At the centre of this site is a leucine in a loop of the target, a greasy side chain that several binder residues crowd around. The target is a SAM-dependent methyltransferase from Enterobacteriaceae, possibly only one domain of it; enzymes of this kind transfer methyl groups from SAM to other molecules. The binder is an 80-residue miniprotein with three helices. Every structure here was modelled, and whether a change helped, hurt or did nothing was likewise judged by computation, not at the bench. Whether any of these designs really binds is unknown.

Target: MSETFDPRCVWFVGAGPGDRELITLKGYRLLQQAQVVIYAGSLINTELLDYCPAQAERYDSAELHLEQIIELMAAGVKAGKTVVRLQTGDVSLYGSVREQGEELTRRGIDWQVVPGVSALDRK

Starting binder: QSPDEALEADLENIYELMKKYYEVEEENYEADSPEDYDYSGYSEEETEQIKANFEKGEELFEQFNSSQKKAFYDYAEARQ

Co-folded model of the target and the binder:
């Protein structure tokens, strides 16, 4: 069981597709330690932000362009802060996560994905 | 039973439904996606049961109010 997260790494945390409220335990631990949270406010259950520390910087990315989102994440990492990129859906299936990750990599910034609860066959 | 004992029983029931999935998550802590989780230690039937139980637990979890949901995460985290 890992109890620490590298603060020099951007953490992409999946919130599951649609209205799903359940996140993974790793995702929960990350939110509890987040110092910067960038979230898709039109697409996620914002109740998840209540798990973050009261002092966490919170940025709604719905009105931001990719470069602005990357700059926020990069600034947080450079300041030695735990940065969480909170996104809807199964983050492994969205090309925007890959695009953001590629840009972070070009800037020499490590990043990791904490998947949301898997989209199971929901018949 | 007191209300606190009833909540504890509900937390335990949901956790028991979800605990195998959480064990898989811990064994795959470095995975980039749940699709990459290694279930090779389980048969196909066992894997489907783990996922089905987790979905049942999620259904019960979603009936909780926000404080009960946080209590569940704290309960499960303490046991992993």
């Amino acid at each position: 069981m890992s109890e620490t997260f590298d603060p020099r790494c951007v953490w992409f945390v999946g919130a599951g597709p649609g209205d799903r409220e359940l996140i993974t335990l790793k995702g929960y631990r990350l939110l509890q330690q987040a110092q910067v949270v960038i979230y898709a406010g039109s697409l996620i259950n914002t109740e998840l932000l209540d798990y973050c520390p009261a002092q966490a910087e919170r940025y709604d990315s719905a009105e931001l362009h990719l470069e602005q989102i990357i700059e926020l994440m990069a600034a947080g990492v450079k300041a030695g802060k735990t940065v969480v990129r909170l996104q809807t859906g199964d983050v492994s299936l969205y090309g925007s996560v890959r695009e953001q990750g590629e840009e972070l990599t070009r800037r020499g910034i490590d990043w990791q994905v904490v998947p949301g609860v898997s989209a199971l066959d929901r018949k | 039973q007191s209300p606190d004992e009833a909540l504890e029983a509900d937390l335990e029931n949901i956790y028991e439904l979800m605990k195998k999935y959480y064990e898989v998550e811990e064994e795959n802590y470095e995975a980039d996606s749940p699709e990459d989780y290694d279930y090779s230690g389980y048969s196909e039937e066992e894997t489907e049961q783990i996922k089905a139980n987790f979905e049942k637990g999620e259904e019960l979890f979603e009936q909780f109010n926000s404080s009960q949901k946080k209590a569940f995460y704290d309960y499960a985290e303490a046991r992993q």

That leucine is L22. In the starting model, the binder's M18, F54, E58, F61 and Y73 all packed against it. Around this greasy centre lay charged pairs: binder E26 and E77 with target R29, E58 with R20, and K69 with E21. Each step below was tried on the best design so far, called the baseline.

Step 1: position 80

The substitution was Q to Y at position 80, in the loop at the binder's C-terminal end. The old Q80 packed on target L25. Swapping in the tyrosine was predicted to leave a weaker binder of the target, so the baseline stayed as it was. Y80 still packed on L25, but elsewhere E25 lost its hydrogen bonds to the backbone of L25 and K26. Perhaps the bulkier ring disturbed its surroundings.

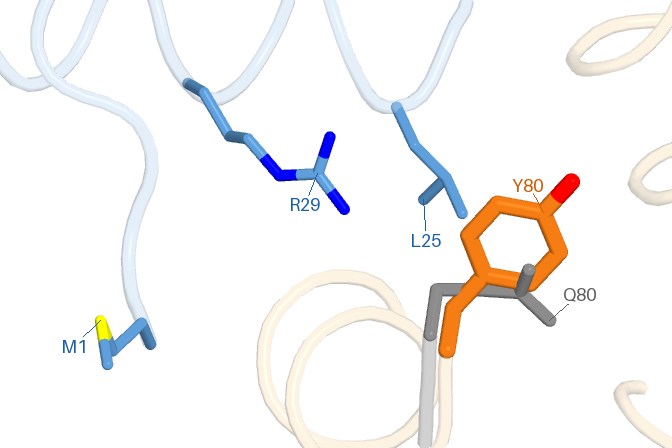
Close-up of Q to Y at position 80, with the old side chain in gray, the new one in orange, and target residues M1, L25 and R29 in blue. Here and below, any dashes link polar atoms that lie close in one sampled model; the description keeps to bonds found in a majority of the models.

Step 2: position 25

Next came E to M at position 25, in helix 1. E25 packed on target T24, and its side chain made hydrogen bonds to the backbone of L25 and K26. Judged against the baseline, the variant's predicted hold on the target was looser, and the substitution was dropped. M25 packed on T24 and V117, while contacts from the binder's Y29 to K26 and from P34 to P115 disappeared. The likely reason is polarity: methionine gained greasy contact but could not replace the glutamate's hydrogen bonds.

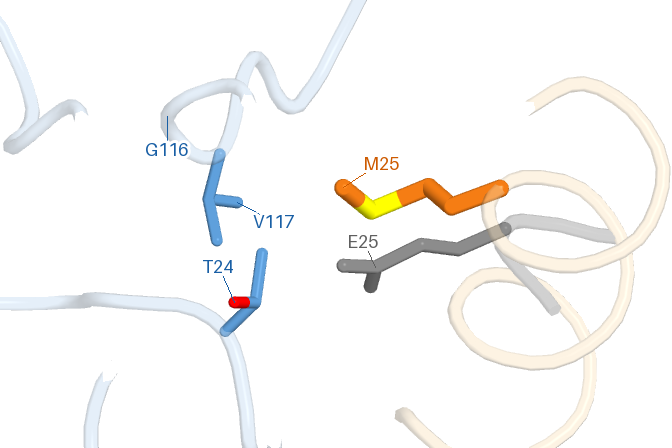
Close-up of E to M at position 25, with the old binder laid onto the new pose and target residues T24, G116 and V117 drawn.

Step 3: positions 25 and 37

Two substitutions were made together: E to D at position 25 and Y to I at position 37. E25 had the contacts just described; Y37, in the loop after helix 1, only grazed target P115. As a result of the pair, predicted affinity toward the target was lost, and the baseline was kept. The model was too uncertain for new contacts to be read. Aspartate keeps the charge but is shorter, so it may not have reached as well; the pairing leaves the share of each substitution open.

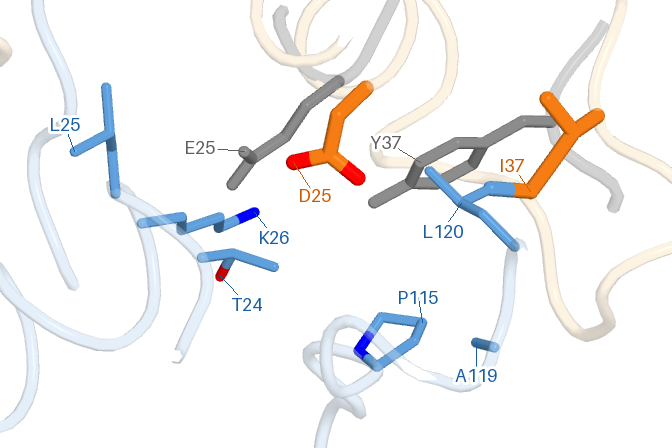
Close-up of E to D at position 25 and Y to I at position 37, with target residues T24, L25, K26, P115, A119 and L120 drawn.

Step 4: position 29

Y to P at position 29 changed the loop after helix 1. Y29 packed on target K26 and made a hydrogen bond to it through its own backbone. The substitution appeared, by prediction, to have almost no effect on binding, and the baseline was not replaced. P29 kept no steady contact with the target, and E25 lost its bond to the backbone of K26. These contacts around K26 were probably not carrying much of the predicted binding.

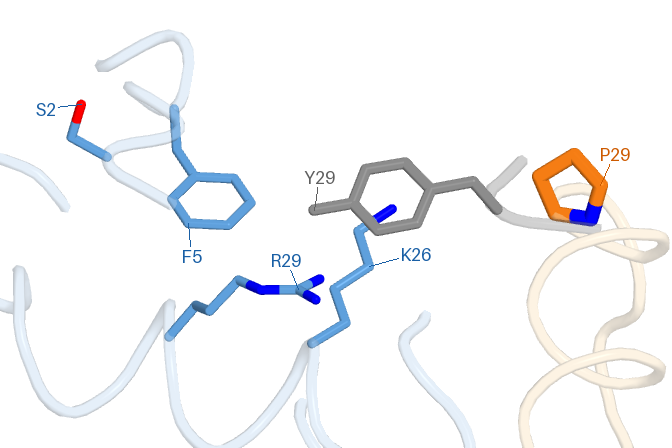
Close-up of Y to P at position 29, with target residues S2, F5, K26 and R29 drawn.

Step 5: position 62

The substitution was E to S at position 62, in helix 2. E62 lay at the margin of the interface, in slight contact with target R20 and E21. The binder bearing S62 was predicted to stick to the target about as well as the baseline, which was retained. The serine, smaller and uncharged, had no steady contact of its own. With so little touching before, there was probably little to lose.

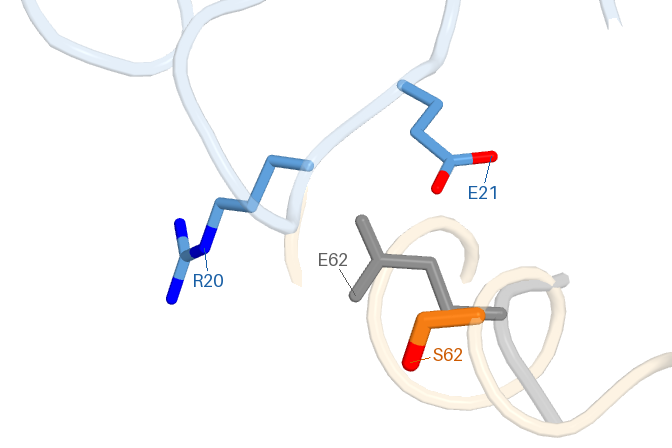
Close-up of E to S at position 62, with target residues R20 and E21 drawn.

Step 6: positions 61 and 73

Here F to W at position 61, in helix 2, was combined with Y to L at position 73, in helix 3. F61 packed on target L22. Y73 packed on L22, I23, Y28 and Y51, and its side chain made a hydrogen bond to the backbone of I23. With both substitutions on the binder, predicted affinity decreased greatly relative to the baseline, which stayed in place. No reliable contacts could be read from the new model. Leucine has neither tyrosine's ring nor its hydroxyl, a plausible source of harm, but the larger tryptophan may have contributed too.

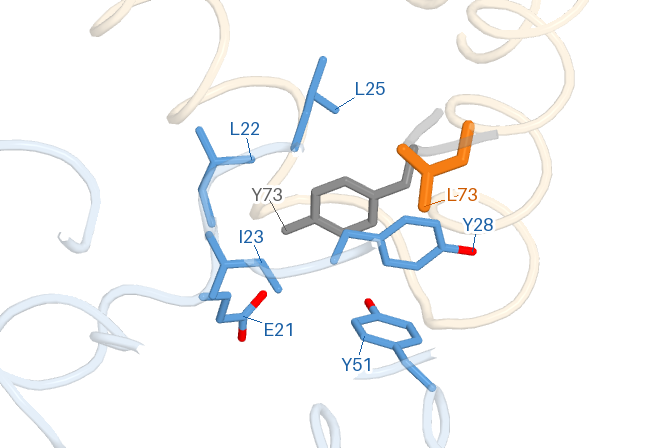
Close-up of Y to L at position 73, with the variant laid onto the earlier design's pose and target residues E21, L22, I23, L25, Y28 and Y51 drawn.

Step 7: positions 58 and 70

Two charged residues became methionine: E to M at position 58 in helix 2, and K to M at position 70 in helix 3. E58 formed a salt bridge with target R20 and packed on L22; K70 made a hydrogen bond to Y28 and packed on Y51. Swapping in both methionines was predicted to leave a far weaker binder of the target, and neither was carried forward. The new pose was too doubtful to interpret. Methionine can supply neither charge, which may explain the result, though the pair does not show which loss mattered.

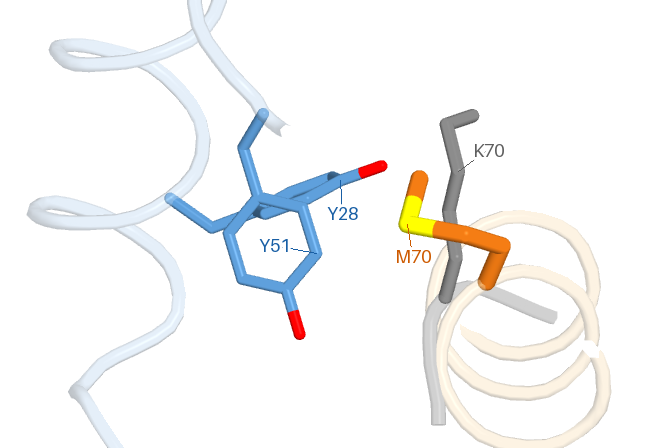
Close-up of K to M at position 70, with the variant laid onto the earlier design's pose and target residues Y28 and Y51 drawn.

Step 8: position 80

Position 80 was revisited with Q to M. The baseline's Q80 still packed on target L25. Judged against that baseline, the variant's predicted hold on the target was neither clearly firmer nor clearly looser, and Q80 was kept. M80 made only light contact with L25 and R29. An unbranched side chain of similar size was apparently tolerated here, unlike the bulkier tyrosine.

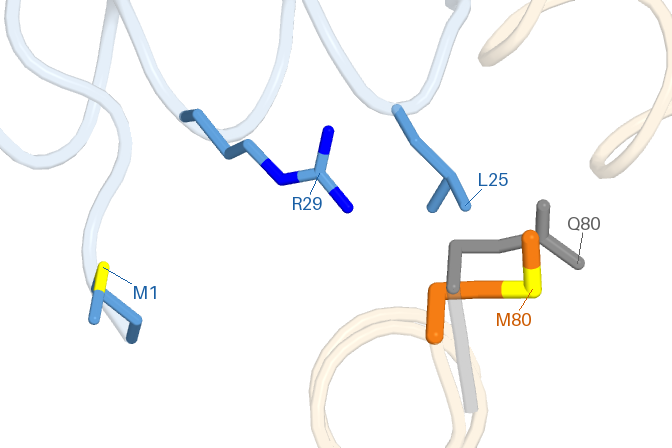
Close-up of Q to M at position 80, with target residues M1, L25 and R29 drawn.

Step 9: position 32

D to F at position 32 altered the loop between helices 1 and 2. D32 was only in slight contact with target V113 and P115. As a result of the substitution, much of the predicted affinity toward the target was lost, and the baseline stood. The model offered no dependable contacts for F32. The faint old contacts do not account for so large a drop; a bulky, greasy ring in place of a small charged group may simply have suited this loop poorly.

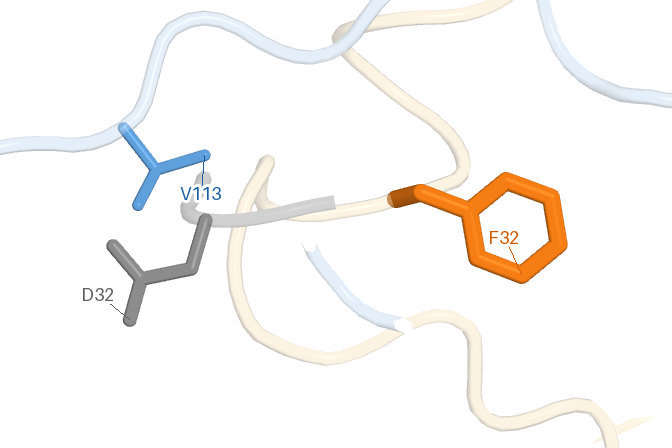
Close-up of D to F at position 32, with the variant laid onto the earlier design's pose and target residue V113 drawn.

Step 10: position 77

The substitution was E to V at position 77, near the end of helix 3. E77 packed on target R29 and formed a salt bridge with it. By prediction, the substitution appeared to improve binding to the target, and V77 was carried forward into a new baseline. The valine packed on Y28, and the salt bridge between the binder's E26 and R29 was also gone. Greasy contact beside the tyrosine was probably worth more here than the charge pairing.

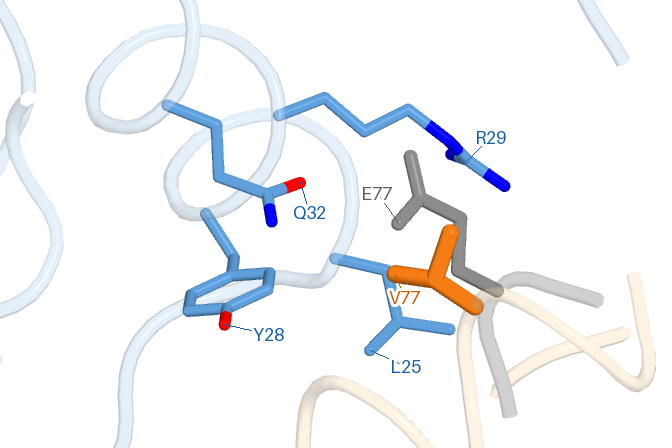
Close-up of E to V at position 77, with target residues L25, Y28, R29 and Q32 drawn.

Step 11: position 21

On the V77 baseline, Y to F was tried at position 21, in helix 1. Y21 had slight contact with target V117 and L120. The binder bearing F21 was predicted to stick to the target about as well as the baseline, so Y21 remained. F21 packed more closely on V117. Since the ring was preserved and only the hydroxyl removed, that hydroxyl was probably of little importance.

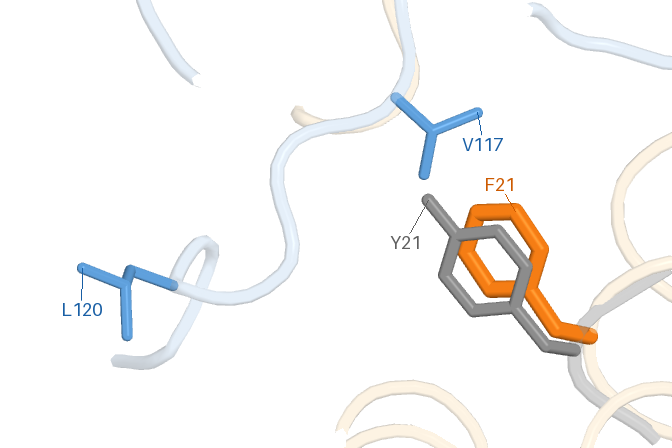
Close-up of Y to F at position 21, with target residues V117 and L120 drawn.

Step 12: positions 32 and 58

D to E at position 32 was paired with E to S at position 58. D32 only brushed target P115, while E58 packed on R20 and L22 and formed a salt bridge with R20. With the pair on the binder, predicted affinity increased relative to the baseline, and both substitutions were carried forward. E32 lightly touched V113 and P115, S58 lightly touched R20 and L22, and Y73 no longer packed on L22. The contacts do not explain the gain, nor can it be assigned to either substitution. It does suggest that the salt bridge from position 58 was dispensable.

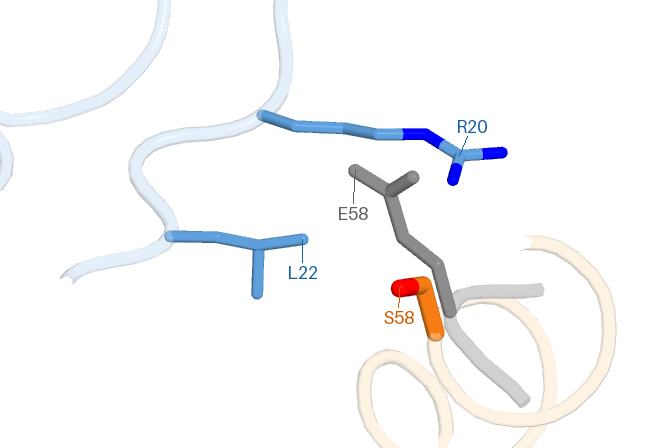
Close-up of E to S at position 58, with target residues R20 and L22 drawn.

Step 13: positions 48 and 73

This step joined E to A at position 48, in helix 2, with Y to I at position 73. E48 came only marginally near target R122; Y73 packed on I23, L25, Y28 and Y51. Swapping in both was predicted to leave a far weaker binder of the target, so the baseline did not change. The modelled pose was not trustworthy enough to show new contacts. Isoleucine, like the leucine tried earlier, lacks the aromatic ring and hydroxyl, the likelier cause, though A48 was not tested alone.

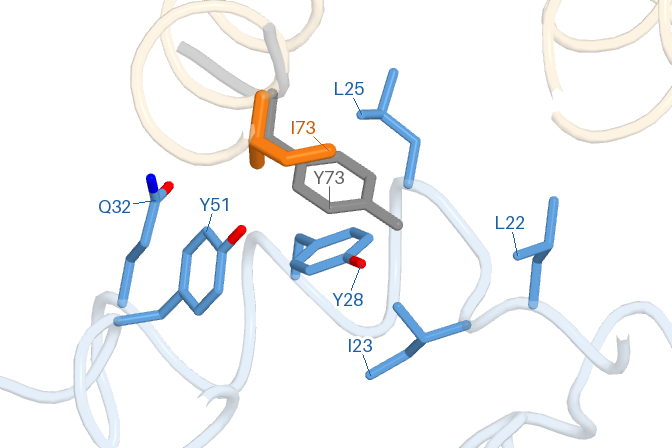
Close-up of Y to I at position 73, with target residues L22, I23, L25, Y28, Q32 and Y51 drawn.

Step 14: position 26

E to P at position 26 placed a proline within helix 1. In the baseline, E26 formed a salt bridge with target R29. Judged against that baseline, the variant's predicted hold on the target was looser, and E26 was kept. P26 had no steady contact, although M18 and Y73 now packed on L22. Proline fits poorly inside a helix, so strain in the binder itself may be to blame.

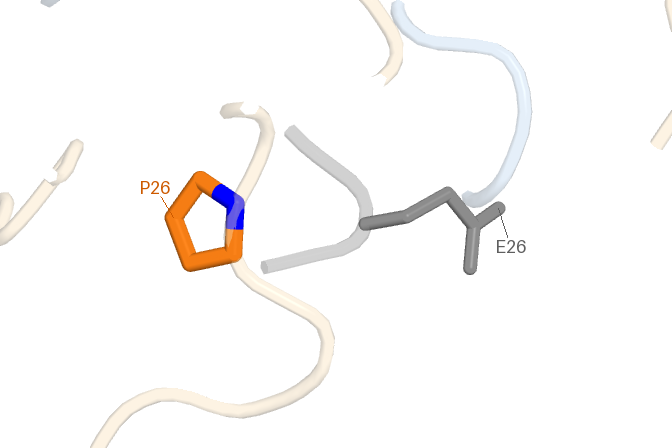
Close-up of E to P at position 26, with the old binder laid onto the new pose and no target residue close enough to be drawn.

Step 15: positions 35 and 76

E to Q at position 35, in the loop before helix 2, came with A to N at position 76, in helix 3. E35 had no steady contact, and A76 packed on target L25. As a result of the pair, predicted affinity toward the target was largely lost, and neither was adopted. Q35 came lightly against K123, and N76 still packed on L25. Putting a polar side chain against that leucine may have cost something, but the two effects remain unseparated.

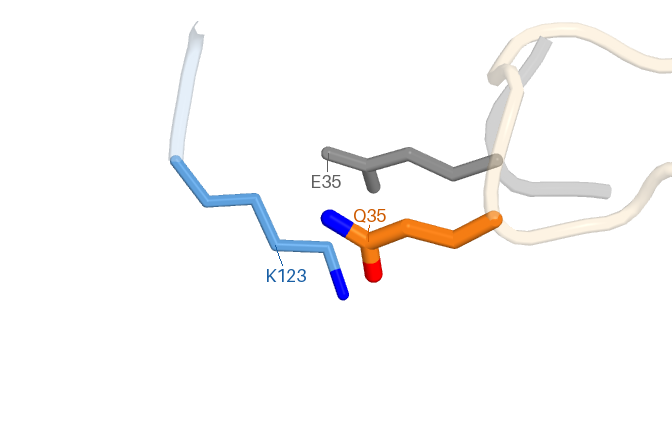
Close-up of E to Q at position 35, with the old binder laid onto the new pose and target residue K123 drawn.

Step 16: position 26

Position 26 was tried again, this time E to Y. E26 still formed its salt bridge with target R29. By prediction, the substitution appeared to improve binding to the target, and Y26 joined the baseline. The tyrosine itself found no steady contact, while E32 now packed on V113. The contacts leave the gain largely unexplained, but the salt bridge was evidently not required in the model.

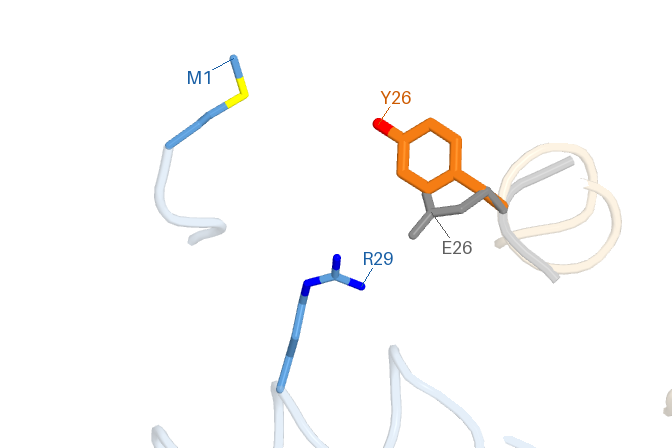
Close-up of E to Y at position 26, with target residues M1 and R29 drawn.

Step 17: position 25

E to Q returned to position 25. E25 packed on target T24 and held the backbone of L25 and K26 through hydrogen bonds. The binder bearing Q25 was predicted to stick to the target less well than the baseline, and E25 was retained. Q25 kept T24 and the bond to L25 but lost the one to K26; E62 also lost a salt bridge with R20. Glutamine matches glutamate in size, so the missing negative charge is the likely problem.

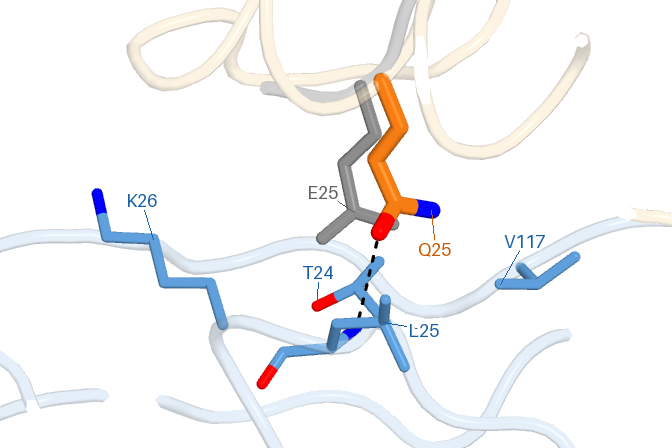
Close-up of E to Q at position 25, with target residues T24, L25, K26 and V117 drawn.

Step 18: position 61

F to Y was tested alone at position 61. F61 packed on target L22. With Y61 on the binder, predicted affinity decreased greatly relative to the baseline, and F61 stayed. Y61 still packed on L22, though E32 no longer packed on V113. The substitution adds only a hydroxyl, so a polar group in this greasy setting is the probable fault.

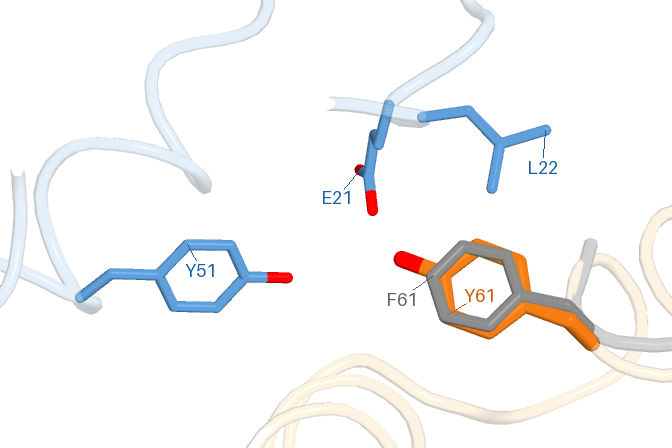
Close-up of F to Y at position 61, with target residues E21, L22 and Y51 drawn.

Step 19: position 22

The substitution was Y to F at position 22, in helix 1. Y22 packed on target L25. Swapping in phenylalanine was predicted to leave a binder about equally good, and the baseline kept Y22. F22 packed on L25 just as before, although D74 lost a hydrogen bond to Q32. The ring probably does the work here, with the hydroxyl adding little.

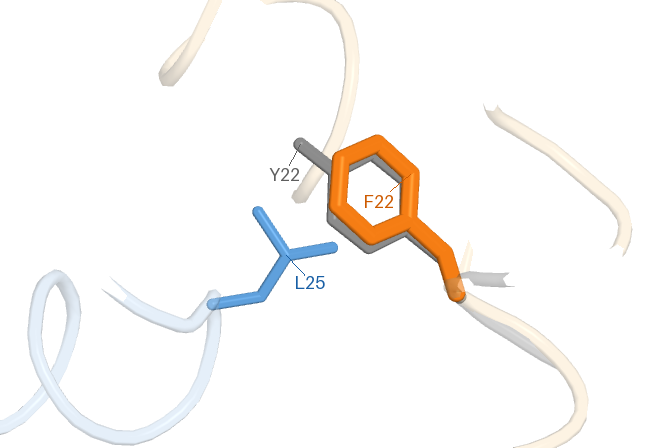
Close-up of Y to F at position 22, with target residue L25 drawn.

The best design overall was therefore the baseline reached at step 16, carrying V77, E32, S58 and Y26. It was predicted to bind far better than the starting design, with a confidently modelled interface.

Final binder: QSPDEALEADLENIYELMKKYYEVEYENYEAESPEDYDYSGYSEEETEQIKANFEKGSELFEQFNSSQKKAFYDYAVARQ

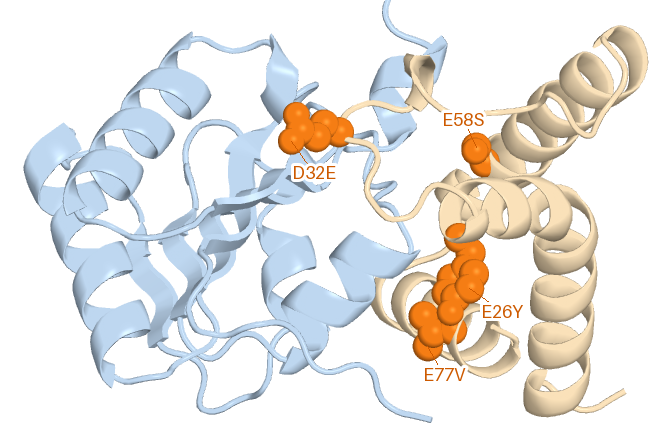
The whole final complex, with the target in pale blue, the binder in pale orange, and the side chains that differ from the start as orange spheres.

What this target wants from a binder

The predictions favor a greasy, largely aromatic centre. Position 61 wants phenylalanine against target L22: adding a hydroxyl alone was costly, and tryptophan fared badly in a pair. Position 73 seems to want tyrosine, which packs among I23, L25, Y28 and Y51 and bonds to the backbone of E21 and I23. Both aliphatic replacements accompanied large losses, though always with a second substitution. At positions 21 and 22, an aromatic ring suffices, with or without its hydroxyl.

Position 25 wants glutamate, long enough and charged, to hold the backbone of L25 and K26. Methionine and glutamine each weakened the prediction alone, and aspartate did so in a pair.

Charge elsewhere is less precious. Valine at 77 was favored over a salt bridge with R29, and tyrosine at 26 over another, while proline at 26 is best avoided. Serine at 58 and glutamate at 32 were favored together, so their separate merits are unknown; phenylalanine at 32 should be avoided. Keeping K70 and A76 is the cautious choice, since their replacements failed only in pairs. Positions 29 and 62 tolerated change, and position 80 accepted methionine but not tyrosine.